User: Which surface of the target does this antibody Fv cover? The target is an SseB protein N-terminal domain-containing protein from Streptomyces.

Target: MTAVPPQETPYQPFDLGKELRALVLATAPRLFVVARIHPYEDTGESDVEIAAWGMAHEDGRTEVVGPGQRLVLASPERVEAWFSRGGVTAQLVWLAPATAASLGPGLAA

Starting Fv: VH: EVQLVQSGAEVKKPGSSVKVSCKASGYTSKFDLIHWVRQAPGQGLEWIGEIAPHYGTKKYNQKFKDRATLTVDKSTSTAYMELSSLRSEDTAVYYCAREDFGIFILGYDVWGQGTLVTVSS VL: DIQMTQSPSSVSASVGDRVTITCKASQSVDEFYAWYQQKPGKSPKLLIYKVTFLQSGVPSRFSDSGSGTDFTLTISSLQPEDFATYFCQQFGSSPWTFGGGTKVEIK

Expert: It covers several strands, a helix bearing R78, W82 and F83, and the following loop through V88. All structures and binding changes here are computed predictions, with nothing measured in the lab. Numbering is sequential along each chain, and residues without a heavy-chain or light-chain label are the target's.

User: Heavy-chain T57 hydrogen-bonds to the G86 backbone and touches G87. How does T57->L bind compared with the start?

Expert: It is predicted to bind about as well, so the start remains the working design. The pose is too uncertain to explain why.

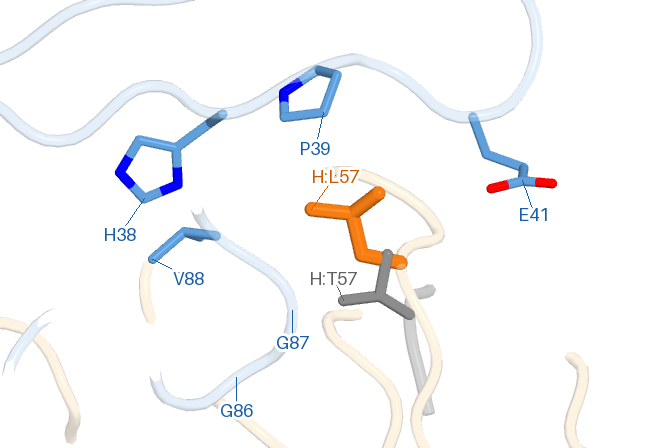
Heavy-chain T57->L near G86 and G87, with the old side chain gray, the new one orange and target residues blue. Only one of the repeated predictions is pictured each time, with dashes for its possible hydrogen bonds; the text goes by what most predictions agree on, which may be fewer bonds.

User: Heavy-chain E99 forms a salt bridge with R85. Is E99->V an upgrade or a downgrade?

Expert: Neither; a predicted sideways move, and it is not kept. Valine finds no consistent contact, suggesting that this salt bridge is dispensable here.

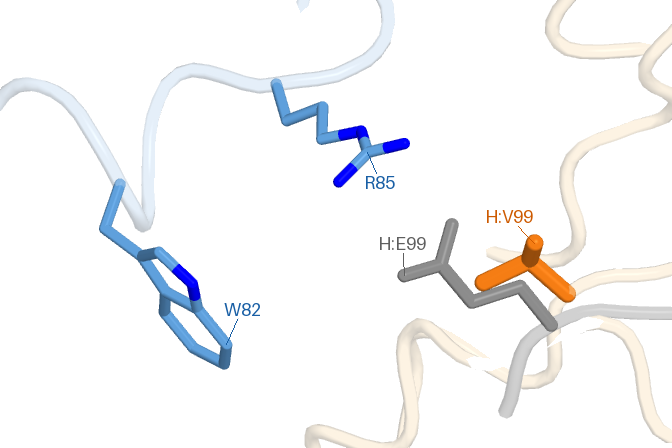
Heavy-chain E99->V near W82 and R85.

User: Heavy-chain F31, in CDR-H1, rests against E49 and V88. Would F31->Y make a stronger or weaker candidate?

Expert: Stronger, by prediction, and it becomes the working design. Tyrosine lies against H38 and E49, where its polar tip may be more welcome than a bare ring. Elsewhere, heavy-chain E50 settles against G86 and light-chain K50 loses a hydrogen bond to R70.

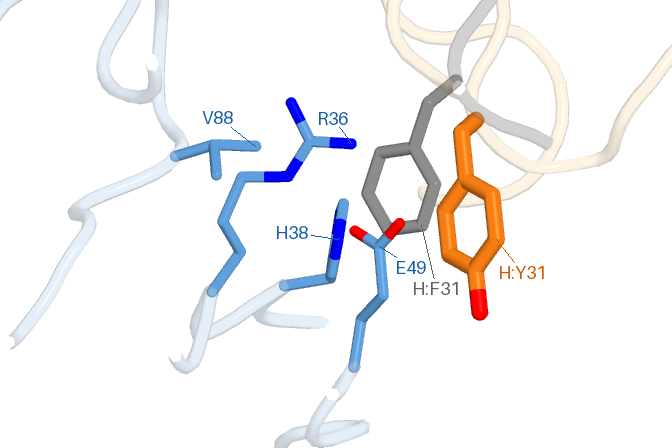
Heavy-chain F31->Y near H38, E49 and V88.

User: Light-chain D30, in CDR-L1, makes a salt bridge with R78. True or false: D30->E strengthens binding.

Expert: False; predicted binding is essentially unchanged, so aspartate stays. Glutamate keeps the bridge, so either acid seems able to reach R78.

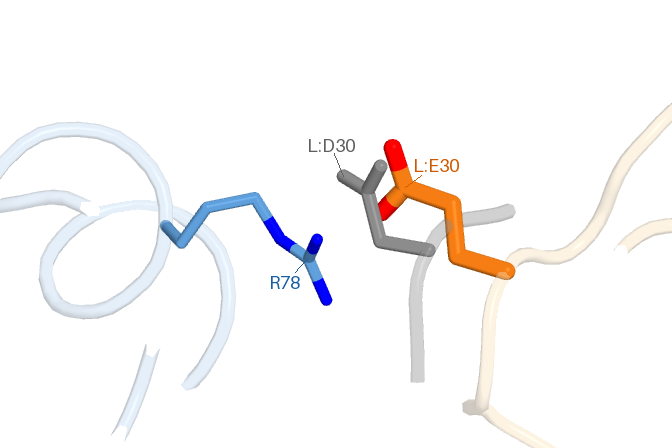
Light-chain D30->E beside R78.

User: Heavy-chain Y31 contacts H38 and E49. Is Y31->R expected to enhance or reduce affinity?

Expert: It is expected to do neither, and tyrosine stays. Arginine only grazes R36, while heavy-chain I103 gains contact with A52. Perhaps polarity matters more here than ring packing.

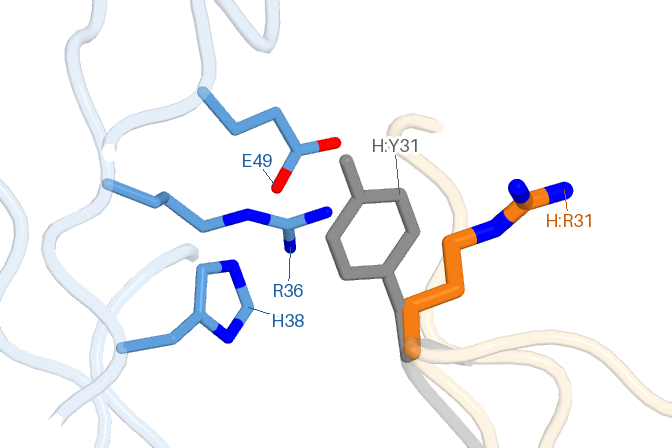
Heavy-chain Y31->R near R36, H38 and E49.

User: Heavy-chain F104, in CDR-H3, nestles among A52, V64, V65, G66, Q69, L71 and F83. How does F104->Y compare?

Expert: Its modelled binding matches the working design's, so phenylalanine remains. Tyrosine hydrogen-bonds to the A51 backbone and reaches P67, possibly offsetting lost contact with A52, V64, V65 and L71.

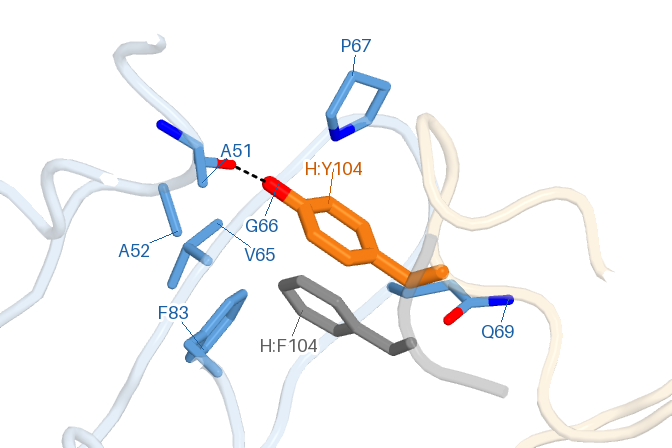
Heavy-chain F104->Y near A51, P67, Q69 and F83.

User: Light-chain F32 leans on A81 and W82. Is F32->M an upgrade or a downgrade?

Expert: A predicted upgrade, and it joins the working design. Methionine touches L73 and W82, and its flexibility may help the Fv seat against the helix. Heavy-chain E50 also gains a salt bridge with R85, and the light-chain S28 backbone bonds to R78, though heavy-chain F101 loses its hydrogen bond to R36.

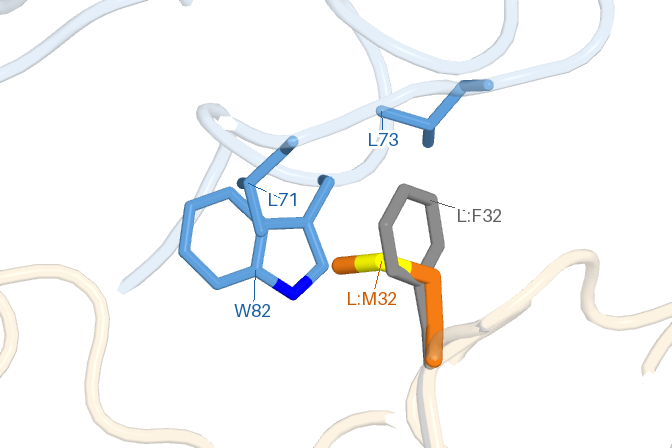
Light-chain F32->M near L71, L73 and W82, with the old binder overlaid on the new pose.

User: Heavy-chain T57 now touches P39 and G87 and still bonds to the G86 backbone. Would T57->V be stronger or weaker?

Expert: Weaker, the prediction suggests, so threonine stays. Valine preserves the packing but lacks the bonding hydroxyl, and heavy-chain E50 loses its bridge to R85. The hydroxyl may be only part of the explanation, since leucine is tolerated in the starting design.

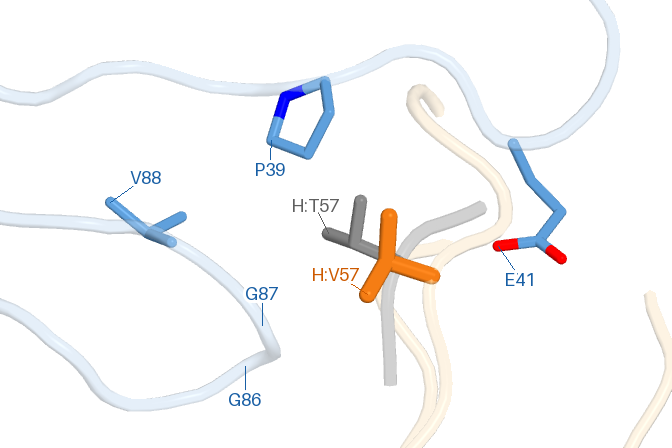
Heavy-chain T57->V near P39, G86 and G87.

User: Heavy-chain F104 sits in a patch that includes V64, V65, L71, W82 and F83. True or false: F104->S strengthens binding.

Expert: False; predicted binding weakens, and the edit is dropped. Serine bonds to the P67 backbone but is probably too small and polar to fill this largely hydrophobic patch, even with heavy-chain I103 now touching V64 and V65.

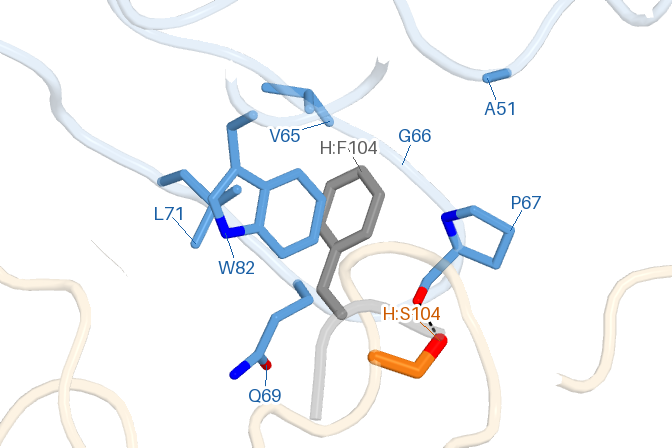
Heavy-chain F104->S near V65, P67, L71 and W82.

User: Heavy-chain F104 still fills that patch. With light-chain M32 present, is heavy-chain F104->Y expected to enhance or reduce affinity?

Expert: Again it is expected to do neither, and it is not kept. Tyrosine bonds to the A51 backbone and contacts A52, G66, P67, Q69 and F83. Either aromatic ring appears to supply the bulk that serine lacks.

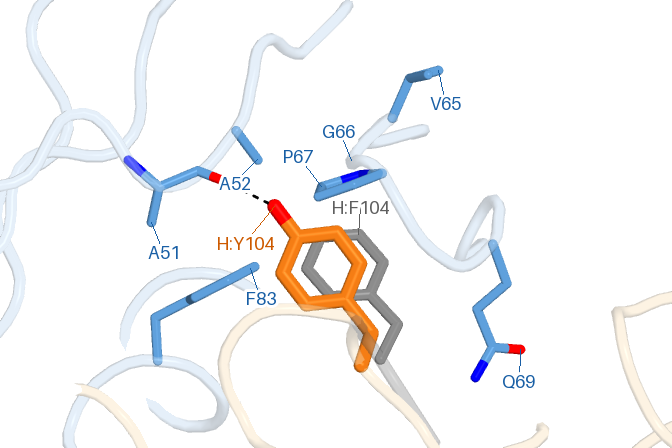
Heavy-chain F104->Y near A51, A52, G66 and F83.

User: Light-chain D30 now touches L73 and bonds to the A74 backbone, besides pairing with R78. How does D30->Y bind by comparison?

Expert: It is predicted to bind more weakly and is set aside. Tyrosine rests on R78 without the salt bridge or backbone bond, which likely accounts for the loss. Heavy-chain contacts with R85 and G86 also suffer.

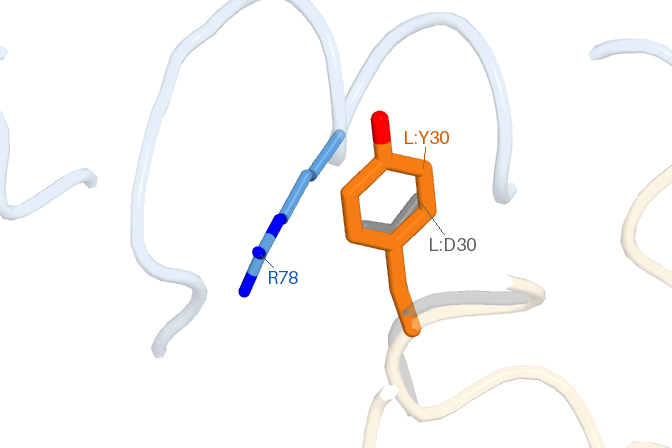
Light-chain D30->Y beside R78, with the old binder overlaid on the new pose.

User: Heavy-chain E50, in CDR-H2, pairs with R85 and bonds to the G86 backbone. Is E50->D an upgrade or a downgrade?

Expert: A large predicted downgrade, so glutamate stays. Aspartate loses both interactions and only brushes G86. Its charge is the same, but with one less methylene it apparently cannot reach its partners.

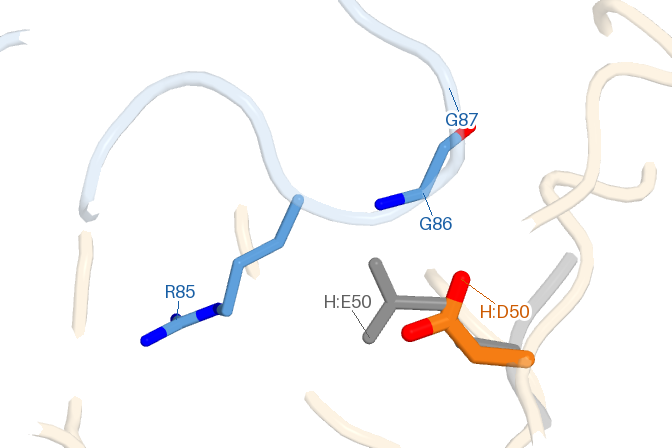
Heavy-chain E50->D near R85, G86 and G87.

User: Light-chain W96, in CDR-L3, lies against R85. Would W96->L make a stronger or weaker candidate?

Expert: Weaker, as modelled, so tryptophan remains. Leucine hardly reaches R85. A broad aromatic face probably supports arginine's flat, charged end better than a small aliphatic group does.

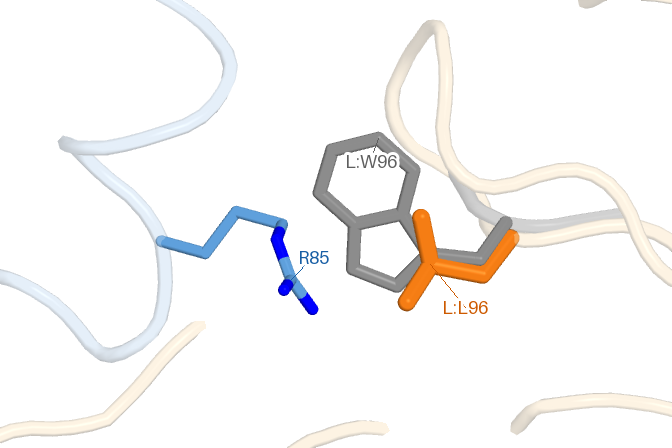
Light-chain W96->L beside R85.

User: Heavy-chain F101, in CDR-H3, fits among R36, W82, F83 and R85. True or false: F101->W strengthens binding.

Expert: False; computed binding gets weaker, and phenylalanine stays. Tryptophan touches the same residues, but heavy-chain L33 loses contact with G86 and heavy-chain E50 its bridge to R85. The larger ring may nudge those neighbours out of place.

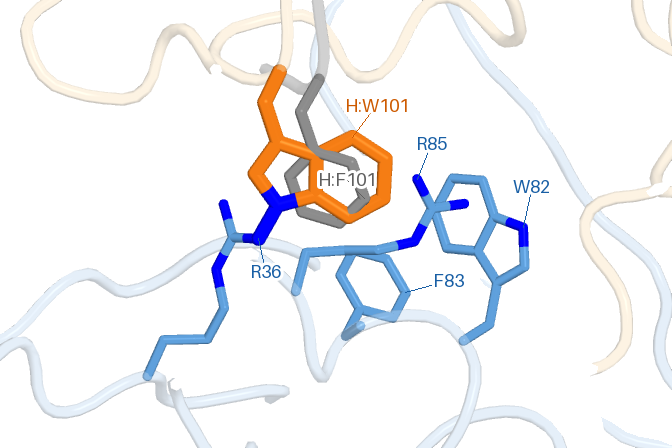
Heavy-chain F101->W among R36, W82, F83 and R85.

User: Light-chain D30 engages L73, A74 and R78. Is D30->Q expected to enhance or reduce affinity?

Expert: It is expected to reduce it, so aspartate stays. Glutamine merely skims R78 and A81, and the pose shifts. Since similarly sized glutamate is tolerated in an earlier design, the missing charge is the likely cause.

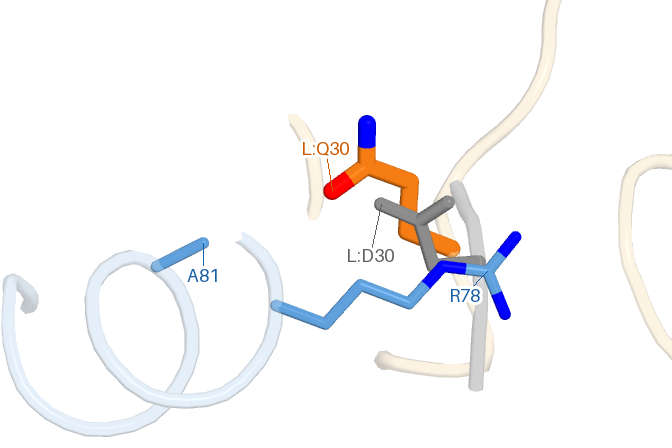
Light-chain D30->Q near R78 and A81, with the old binder overlaid on the new pose.

User: Heavy-chain A52, in CDR-H2, makes only faint contact with G86. How does A52->Y bind compared with the working design?

Expert: It is predicted to bind more tightly and is carried forward. Tyrosine hydrogen-bonds to R36 and presses against H38, R85, G86 and V88, apparently filling space that alanine leaves empty. Nearby, heavy-chain K58 gains a backbone hydrogen bond with G87.

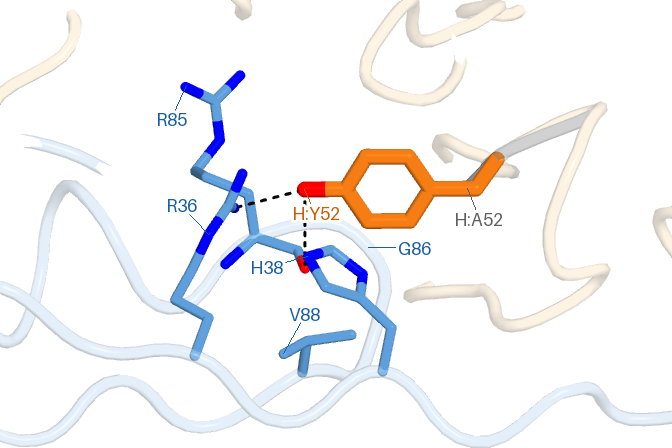
Heavy-chain A52->Y among R36, H38, R85, G86 and V88.

User: Which design comes out best overall?

Expert: The one with heavy-chain F31->Y + light-chain F32->M + heavy-chain A52->Y. It is predicted to bind far better than the start, with a confidently modelled interface.

Its sequence: VH: EVQLVQSGAEVKKPGSSVKVSCKASGYTSKYDLIHWVRQAPGQGLEWIGEIYPHYGTKKYNQKFKDRATLTVDKSTSTAYMELSSLRSEDTAVYYCAREDFGIFILGYDVWGQGTLVTVSS VL: DIQMTQSPSSVSASVGDRVTITCKASQSVDEMYAWYQQKPGKSPKLLIYKVTFLQSGVPSRFSDSGSGTDFTLTISSLQPEDFATYFCQQFGSSPWTFGGGTKVEIK

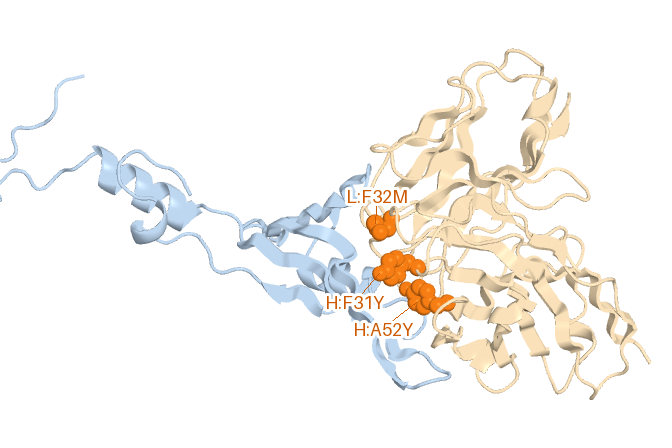
The whole final complex, with the target pale blue, the binder pale orange and side chains that differ from the start as orange spheres.

User: What does this target want from a binder?

Expert: The predictions favor a close fit around R85 and G86: a long acid at heavy-chain 50, tyrosine at heavy-chain 52 and tryptophan at light-chain 96. Across the helix and adjoining strands, they favor phenylalanine at heavy-chain 101, phenylalanine or tyrosine at heavy-chain 104, methionine at light-chain 32, and either acid at light-chain 30 to meet R78. Heavy-chain 31 does well with tyrosine or arginine, while heavy-chain 99 tolerates valine, at least in the starting design.

They disfavor shortening heavy-chain E50 most of all. They also argue against neutralizing light-chain D30, trading the rings of heavy-chain F104 or light-chain W96 for smaller side chains, enlarging heavy-chain F101, and placing valine at heavy-chain 57.